# Fitting a minibinder to a PqqD family protein

How does a small protein grip a surface that is both greasy and acidic? Our target, a PqqD family protein from Thermoprotei, mixes hydrophobic side chains with carboxylates and exposed backbone groups. Covering the hydrophobic parts is favorable, but any polar group that loses its water needs a new partner.

The target sequence is: MSGKVATTYERVKELKPSKAGSELGFDGQNYLVALSENDVYALAAGAYYVWSLCNGEKTVEQIVKEITTELSSVSESKEKIEEEELREPVALILEQLARVGLISYK

Our starting binder, 87 residues long, is: QQQQQRSARERILARIRKILRQRKKQSKAGRKQQKLNILRFLRSWIMKAKKKKGKNFREIFYFFLAAVVPVNESDEIMTEVFEILSQ

Here is the predicted structure of the unmutated complex.
Amino acid sequence: MSGKVATTYERVKELKPSKAGSELGFDGQNYLVALSENDVYALAAGAYYVWSLCNGEKTVEQIVKEITTELSSVSESKEKIEEEELREPVALILEQLARVGLISYK
Amino acid sequence: QQQQQRSARERILARIRKILRQRKKQSKAGRKQQKLNILRFLRSWIMKAKKKKGKNFREIFYFFLAAVVPVNESDEIMTEVFEILSQ
């Protein structure tokens, strides 16, 4: 019997998150996204990037793979970011976004 | 209470106005450059987080790259996170 609890990633990896809200822009520190006039959130760069990829047509697994590939492409460094390193962080970002209504799973 | 509530709303509106004054119709090339800048920033911080001893990579990633906070709280939280990374 396994002693492991399923990770957040394992629970959501096949779901297709769809973003809600309208981006307002970058304020010099954070990316602002409004759900309504009185419901505005500041997103750190990683949360914003993940949110921007959530078009309802990509699974969480696909989003993680895309981010991993794009992070590799912006540097000529031999140091790599492995997909496995991003799985749980991205899944936890999605949980925070879902908690406040900035994404939903179909 | 009323003074504090108006001050918080005024700070939010000032942040929005600053964005709108600086927000210009972006070309497709400008949006592509913005995404590349974000990716370079993310990579830099992920690599820094991987090198820090004594901290959980997941916690560091969440606080510095993944925060999602109501606008009225964001500056204080991000400042604290930034100070931790700079030590």
């Amino acid at each position: 019997m396994s002693g492991k609890v399923a990770t957040t990633y394992e629970r959501v990896k096949e779901l297709k998150p769809s973003k809600a809200g309208s981006e307002l822009g970058f304020d010099g520190q954070n990316y602002l996204v409004a759900l309504s006039e009185n419901d505005v959130y500041a997103l750190a760069a990683g949360a914003y990037y993940v949110w921007s990829l959530c078009n309802g047509e990509k699974t969480v697994e696909q989003i993680v793979k895309e981010i991993t590939t794009e992070l590799s492409s912006v540097s000529e460094s031999k140091e790599k970011i492995e997909e496995e390193e991003l799985r749980e962080p991205v899944a936890l970002i999605l949980e925070q976004l879902a908690r406040v209504g900035l994404i939903s799973y179909k | 209470q009323q003074q504090q509530q108006r001050s918080a709303r005024e700070r939010i509106l000032a942040r929005i106005r600053k964005i709108l004054r600086q927000r210009k119709k972006q070309s497709k090339a400008g949006r592509k450059q913005q995404k590349l800048n974000i990716l370079r920033f993310l990579r830099s911080w992920i690599m820094k987080a991987k090198k820090k001893k004594g901290k959980n990579f997941r916690e560091i990633f969440y606080f510095f790259l993944a925060a999602v906070v109501p606008v009225n709280e964001s500056d204080e939280i991000m400042t604290e996170v930034f100070e931790i990374l700079s030590q």

Every structure and outcome here is a computed prediction, and none has been tested by experiment.

At the outset, the binder's first helix lies across the target's strands, its second meets a helical face, and a short strand pairs with the target's backbone. A script chooses the substitutions, always in the binder, and each mutant is made from and compared with the best design so far, the incumbent.

## 1. Binder positions 19 and 50

The pair p.Ile19Val and p.Lys50Arg is expected to help, and this mutant becomes the incumbent. In helix 1, the smaller valine still covers target Gly25, Phe26, Asp27 and Leu32, and adds Leu24. In helix 2, arginine preserves lysine's salt bridge to target Glu85 and its hydrogen bond to the Lys80 backbone, while also pairing with Glu79. A broad guanidinium plausibly suits this acidic patch, though either substitution could supply the gain.

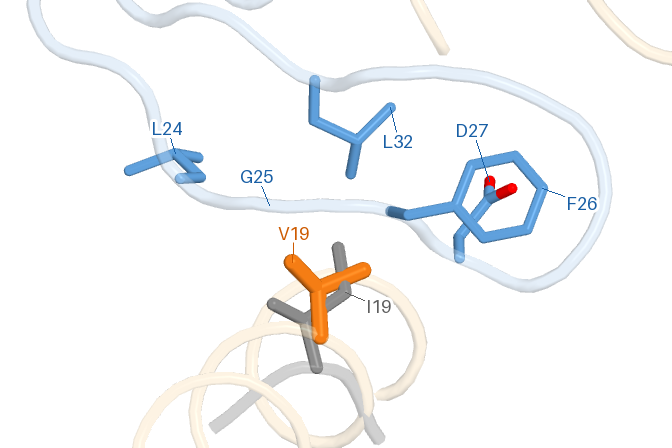
Here p.Ile19Val is shown with the old side chain in gray, the new in orange, and target Leu24 to Asp27 and Leu32 in blue. Dashes in these pictures mark polar contacts in a single prediction; the discussion ignores those that don't recur across predictions.

## 2. Binder positions 46 and 61

Together, p.Ile46Val and p.Phe61Asn are predicted to be tolerated, without displacing the incumbent. Valine in helix 2 settles against target Ile81 and Glu85, which isoleucine only grazes. In helix 3, asparagine gives up phenylalanine's packing against target Pro89 and Ile93, merely brushing the proline. A gain and a loss may be cancelling.

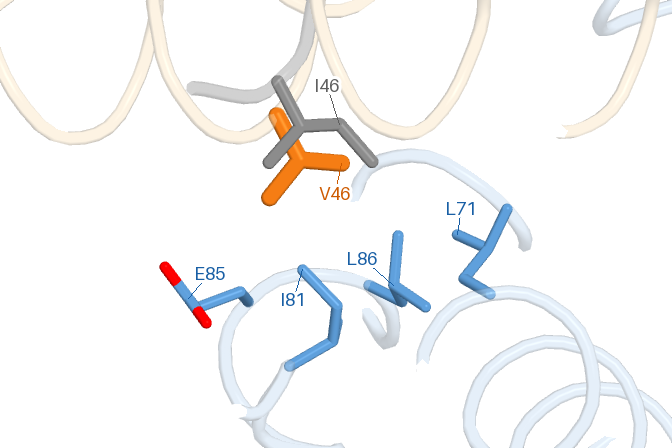
The substitution p.Ile46Val is shown with target Leu71, Ile81, Glu85 and Leu86.

## 3. Binder position 23

On its own, p.Arg23Val is expected to hurt. Arginine reaches from helix 1 to hydrogen-bond with the backbone of target Glu23, whereas valine only skims Leu24 and Gly25. Binder Leu20 also loses touch with target Leu24. Valine seems too short for this position, and its side chain cannot donate a hydrogen bond.

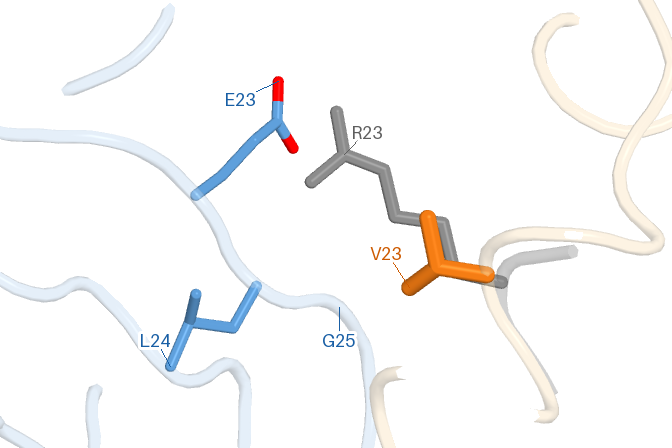
Target Glu23, Leu24 and Gly25 are drawn beside p.Arg23Val.

## 4. Binder positions 19 and 71

Combining p.Val19Leu with p.Val71Ala is predicted to be damaging. Leucine, although larger than valine, loses target Leu24 and Leu32. Alanine in helix 4 keeps its backbone hydrogen bond and packing with target Val40, but also lets go of Leu32. Poorer coverage of that leucine may be the shared cost.

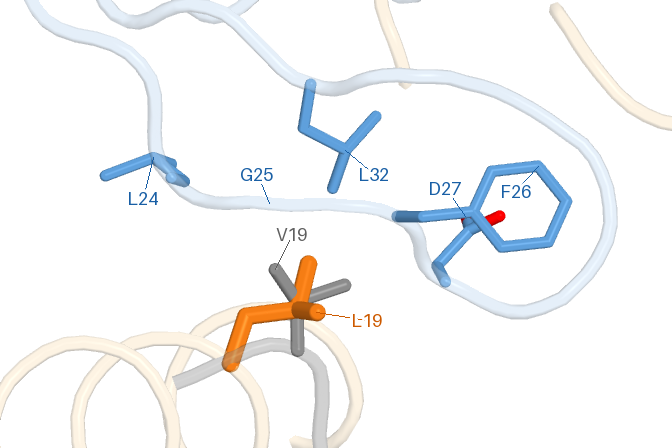
This view shows p.Val19Leu with target Leu24 to Asp27 and Leu32.

## 5. Binder positions 16 and 23

The mutant carrying p.Ile16Val and p.Arg23Lys, both in helix 1, is expected to hurt. Lysine retains the hydrogen bond to the target's Glu23 backbone and rests against Glu23 and Leu24. Valine abandons isoleucine's contacts with target Leu24 and Val40, and scarcely reaches Leu32. That lost packing looks the likelier cause, but the substitutions are not tested apart.

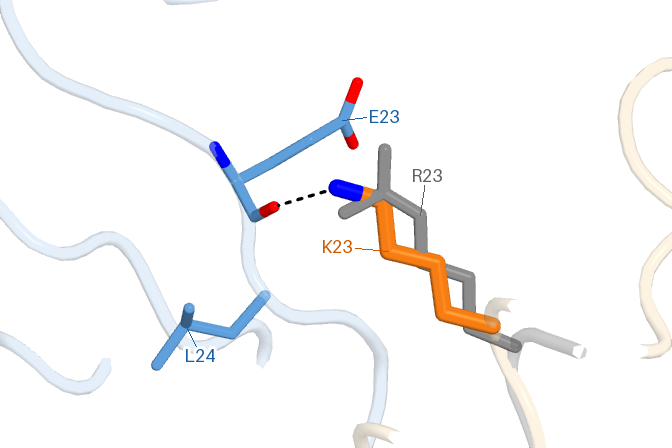
The substitution p.Arg23Lys appears with target Glu23 and Leu24.

## 6. Binder position 61

In helix 3, p.Phe61Arg is predicted to be damaging. Phenylalanine lies against target Pro89 and Ile93, while arginine contacts Leu92 instead. Binder Ile60 and Phe64 take up the vacated residues, but binder Tyr62 loses its contact with target Leu92 and its hydrogen bond to Gln96. Since asparagine is tolerated here in mutant 2, the trouble may be arginine's length and charge more than the missing ring.

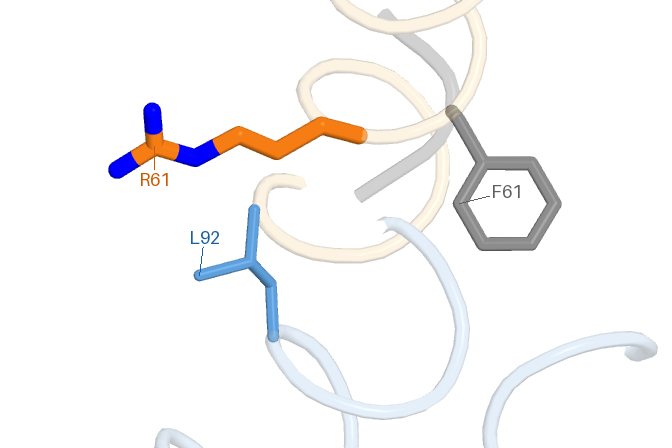
With the old binder laid onto the new pose, p.Phe61Arg is shown near target Leu92.

## 7. Binder position 15

The single substitution p.Arg15Tyr is expected to hurt badly. In the incumbent, this helix 1 arginine forms a salt bridge with target Asp27 and leans on Leu32. With tyrosine, the binder can no longer be placed reliably. A neutral ring cannot replace the charge pair, which probably helps anchor the helix.

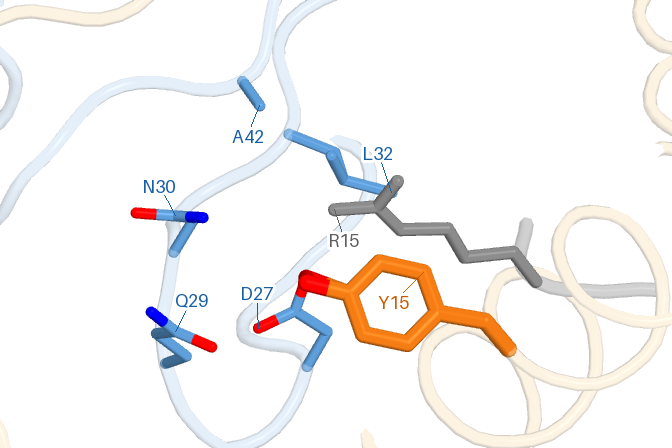
Target Asp27, Gln29, Asn30, Leu32 and Ala42 are drawn around p.Arg15Tyr.

## 8. Binder positions 34 and 39

In helix 2, p.Gln34Asn with p.Leu39Asn is predicted to be severely damaging. Glutamine normally touches target Tyr31, and leucine nestles among Tyr49, Glu70, Leu71 and Val74. The mutant has no trustworthy bound structure to inspect. Putting a polar amide into the leucine's largely hydrophobic niche is a plausible cause, though shortening the glutamine may contribute.

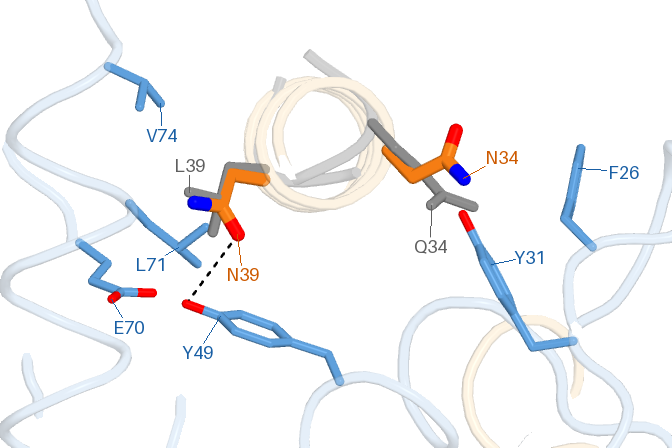
Both p.Leu39Asn and p.Gln34Asn are shown with target Phe26, Tyr31, Tyr49, Glu70, Leu71 and Val74.

## 9. Binder position 71

Introducing p.Val71Lys is expected to hurt. Valine sits against target Leu32 and Val40 and shares a backbone hydrogen bond with the latter; lysine finds no lasting partner. The binder shifts, and its Leu65 loses backbone hydrogen bonds to target Gly46 and Ala47. A long, charged side chain apparently fits this hydrophobic spot poorly enough to disturb distant contacts.

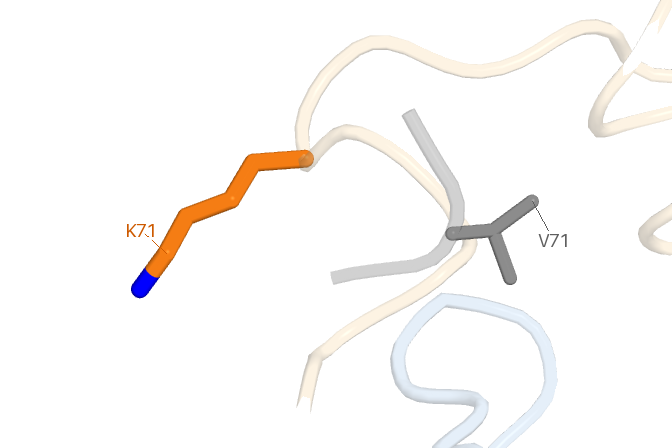
For p.Val71Lys, the old binder is laid onto the new pose, with no target residue near enough to draw.

## 10. Binder positions 19 and 43

The combination of p.Val19Met and p.Arg43Asn is predicted to be damaging. Methionine touches the same target residues as valine. Asparagine in helix 2 keeps target Ser75, but loses arginine's contact with Ile81 and its hydrogen bonds to the Leu71 and Glu79 backbones. This suggests insufficient reach at position 43, without clearing the methionine.

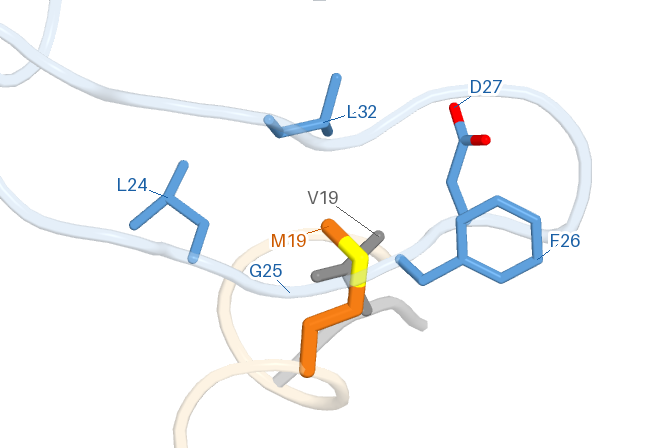
Here p.Val19Met appears with target Leu24 to Asp27 and Leu32.

## 11. Binder position 69

In the binder's strand, p.Val69Ile is predicted to be tolerated, and the incumbent stays. Both residues make the same backbone hydrogen bond with target Ala42. Both are also beta-branched and comfortable in strands, so the extra carbon presumably matters little.

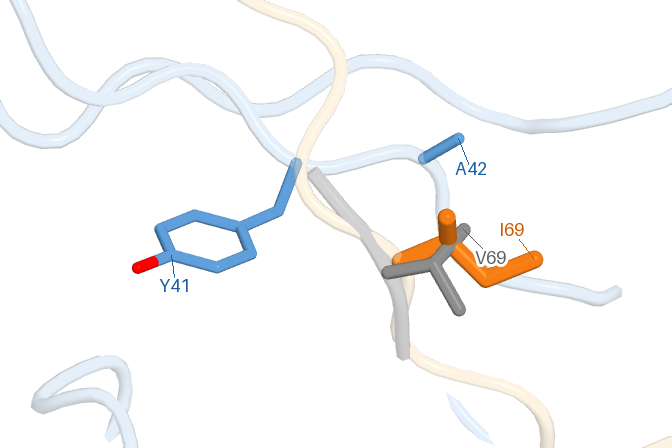
Target Tyr41 and Ala42 are shown alongside p.Val69Ile.

## 12. Binder positions 38 and 62

Pairing p.Ile38Ala with p.Tyr62Arg is expected to hurt. The isoleucine in helix 2 fits among target Tyr31, Tyr48 and Tyr49. The tyrosine in helix 3 lies against target Leu92 and hydrogen-bonds with Gln96. The mutant's placement is uncertain, so its contacts are unknown. Alanine would probably leave the aromatic cluster underfilled, but the arginine may share responsibility.

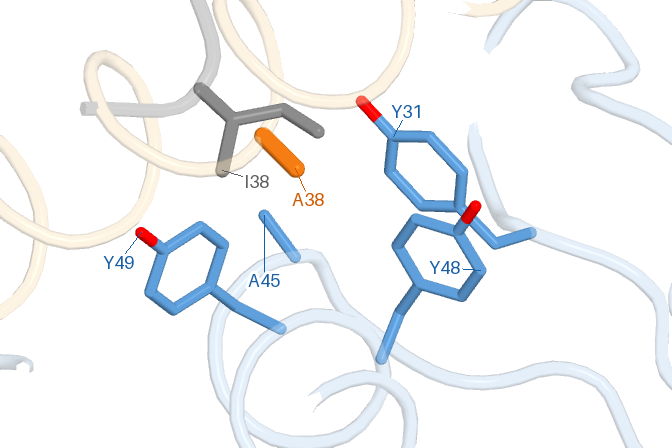
This view shows p.Ile38Ala with target Tyr31, Ala45, Tyr48 and Tyr49.

## 13. Binder positions 38 and 43

Taken together, p.Ile38Trp and p.Arg43Ile are predicted to be highly damaging. No dependable complex emerges. Tryptophan may crowd the target tyrosines that accommodate isoleucine, while an isoleucine side chain at position 43 cannot reproduce arginine's hydrogen bonds to the target backbone. We cannot tell which matters more.

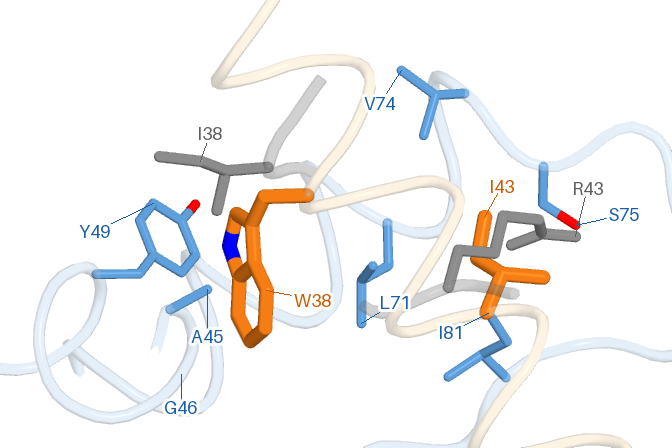
The substitutions p.Arg43Ile and p.Ile38Trp appear with target residues including Tyr49, Leu71, Ser75 and Ile81.

## 14. Binder positions 15 and 36

The pair p.Arg15Glu and p.Leu36Phe is expected to hurt greatly. The bound arrangement becomes uncertain. Glutamate would put a negative charge beside target Asp27, turning attraction into repulsion. The leucine in helix 2 only grazes target Val74, so charge reversal is the stronger suspect, consistent with mutant 7, although phenylalanine's bulk could also interfere.

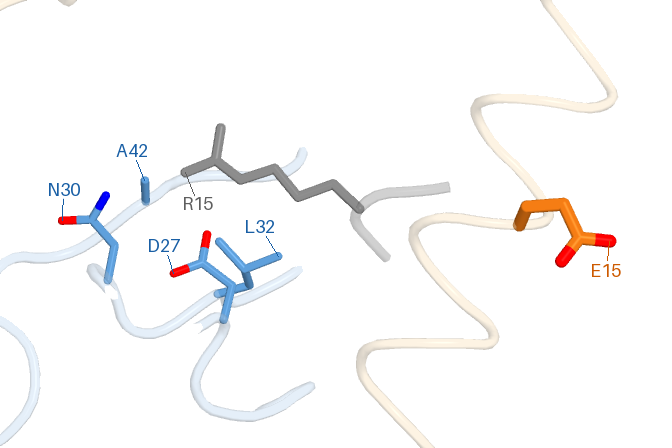
With the mutant laid onto the earlier design's pose, p.Arg15Glu is shown with target Asp27, Asn30, Leu32 and Ala42.

## 15. Binder positions 19 and 70

A mutant with p.Val19Met and p.Pro70Glu is predicted to be severely damaging. In the incumbent, valine covers the target's strands and proline rests on target Tyr41; the mutant cannot be positioned with confidence. Methionine preserves its contacts in mutant 10, so suspicion falls on exchanging the strand's rigid, nonpolar proline for a flexible acid, though that substitution is never tested alone.

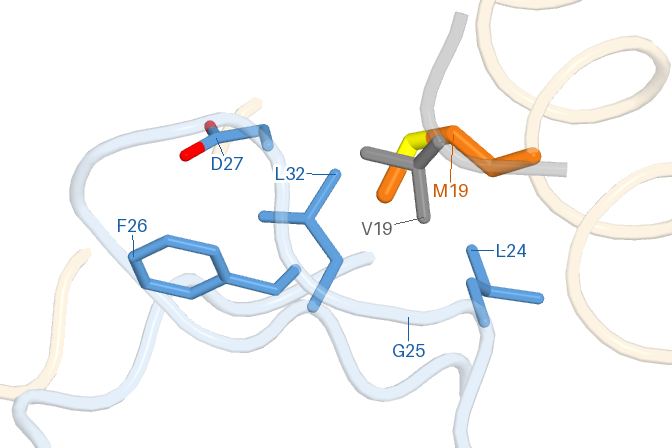
Target Leu24 to Asp27 and Leu32 are drawn around p.Val19Met.

## 16. Binder position 23

By itself, p.Arg23Tyr is predicted to be advantageous, and it is carried forward. Where arginine hydrogen-bonds to the target's Glu23 backbone, tyrosine both hydrogen-bonds to Glu23 and spreads across Glu23, Leu24 and Gly25. A flat ring with a polar tip seems to suit this strand surface, enough to outweigh losses elsewhere, such as binder Tyr62's contacts with target Gln96.

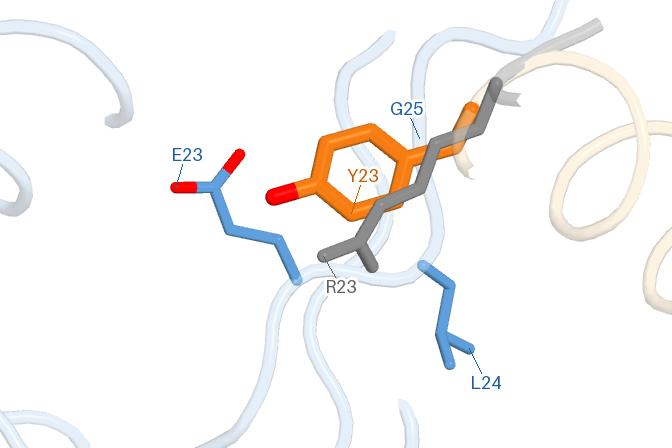
The substitution p.Arg23Tyr is shown with target Glu23, Leu24 and Gly25.

## 17. Binder positions 42 and 47

In helix 2, p.Leu42Met and p.Met47Leu are together expected to help, giving us a new incumbent. Methionine at 42 keeps target Gly46 and Tyr49 but drops Ala45. Leucine at 47 keeps target Glu79 but drops Ile81. The contacts do not explain this improvement.

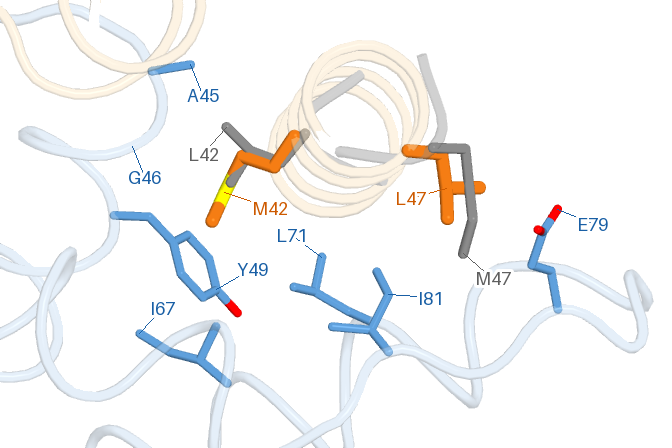
Both p.Leu42Met and p.Met47Leu appear with target residues including Ala45, Gly46, Tyr49, Glu79 and Ile81.

## 18. Binder positions 43 and 74

Combining p.Arg43Leu with p.Ser74Leu is expected to hurt. Leucine at 43 touches target Val74, Ser75 and Ile81, but forfeits the hydrogen bonds to the Leu71 and Glu79 backbones. In helix 4, the other new leucine firms up serine's faint contact with target Ala42. Binder Ile46 and Phe61 also lose packing. The added hydrophobic contact apparently fails to repay these losses.

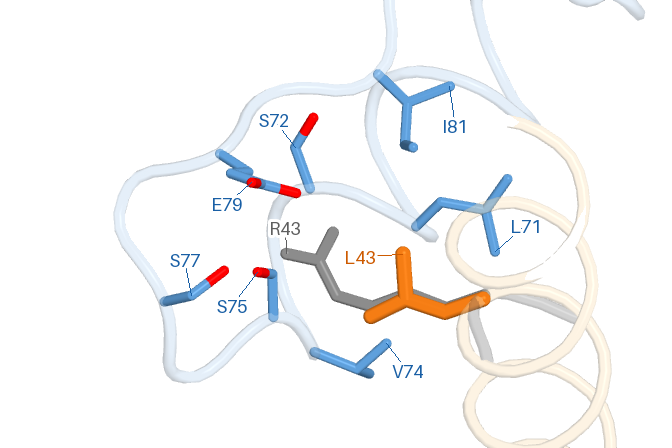
Here p.Arg43Leu is shown with target residues including Leu71, Val74, Ser75, Glu79 and Ile81.

## 19. Binder positions 49 and 65

The pair p.Ala49Arg and p.Leu65Phe is predicted to be advantageous, and both are kept. Arginine in helix 2 reaches target Pro89, where alanine has no stable contact. Phenylalanine in helix 3 preserves the backbone hydrogen bonds to target Gly46 and Ala47 and adds packing against Gly46 and Ile93. Both larger side chains plausibly fill unused space, and neither can claim sole credit.

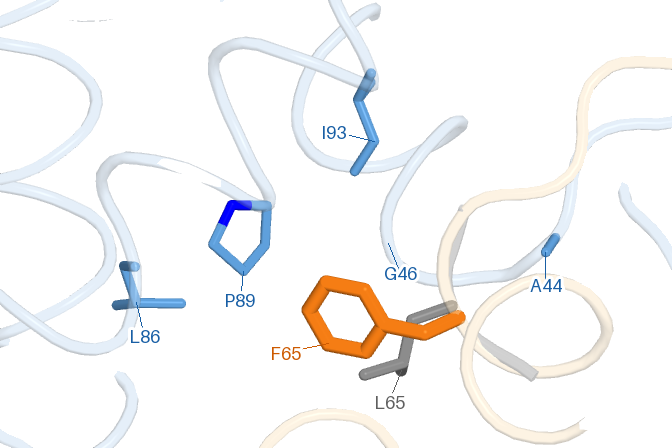
Target Ala44, Gly46, Leu86, Pro89 and Ile93 are drawn around p.Leu65Phe.

## What this target asks of a binder

The best design overall is mutant 19, which carries p.Ile19Val, p.Arg23Tyr, p.Leu42Met, p.Met47Leu, p.Ala49Arg, p.Lys50Arg and p.Leu65Phe. It is predicted to be far better than the start, with a confidently modelled interface.

Its sequence is: QQQQQRSARERILARIRKVLRQYKKQSKAGRKQQKLNILRFMRSWILKRRKKKGKNFREIFYFFFAAVVPVNESDEIMTEVFEILSQ

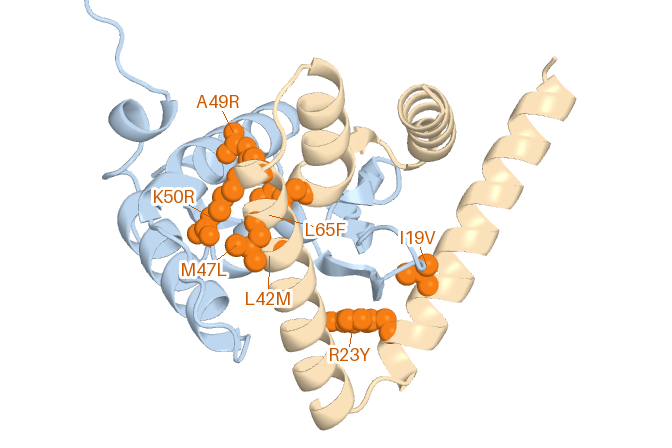
The final complex shows the target in pale blue, the binder in pale orange, and side chains that differ from the start as orange spheres.

In helix 1, the predictions favor arginine at 15 opposite target Asp27, a compact valine at 19, and tyrosine at 23 lying across target Glu23 to Gly25.

In helix 2, they favor medium-sized hydrophobic residues at 38, 39 and 42 around target Tyr49, arginine at 43 to reach the target backbone, and arginine at 50 for target Glu79 and Glu85. This evidence comes from paired substitutions, so each assignment is less certain.

Further along, they favor preserving the backbone hydrogen bonds from binder positions 65, 67, 69 and 71, with proline at 70 against target Tyr41 and valine at 71 against target Val40. Phenylalanine at 65 and arginine at 49 are favored jointly, covering target Ile93 and Pro89.

The predictions argue against removing the positive charge at 15, putting valine at 23, or introducing arginine at 61 or lysine at 71. More tentatively, they discourage shrinking 16, greatly resizing 38, making 39 or 70 polar, and trading the hydrogen bonds at 43 for hydrophobic contact.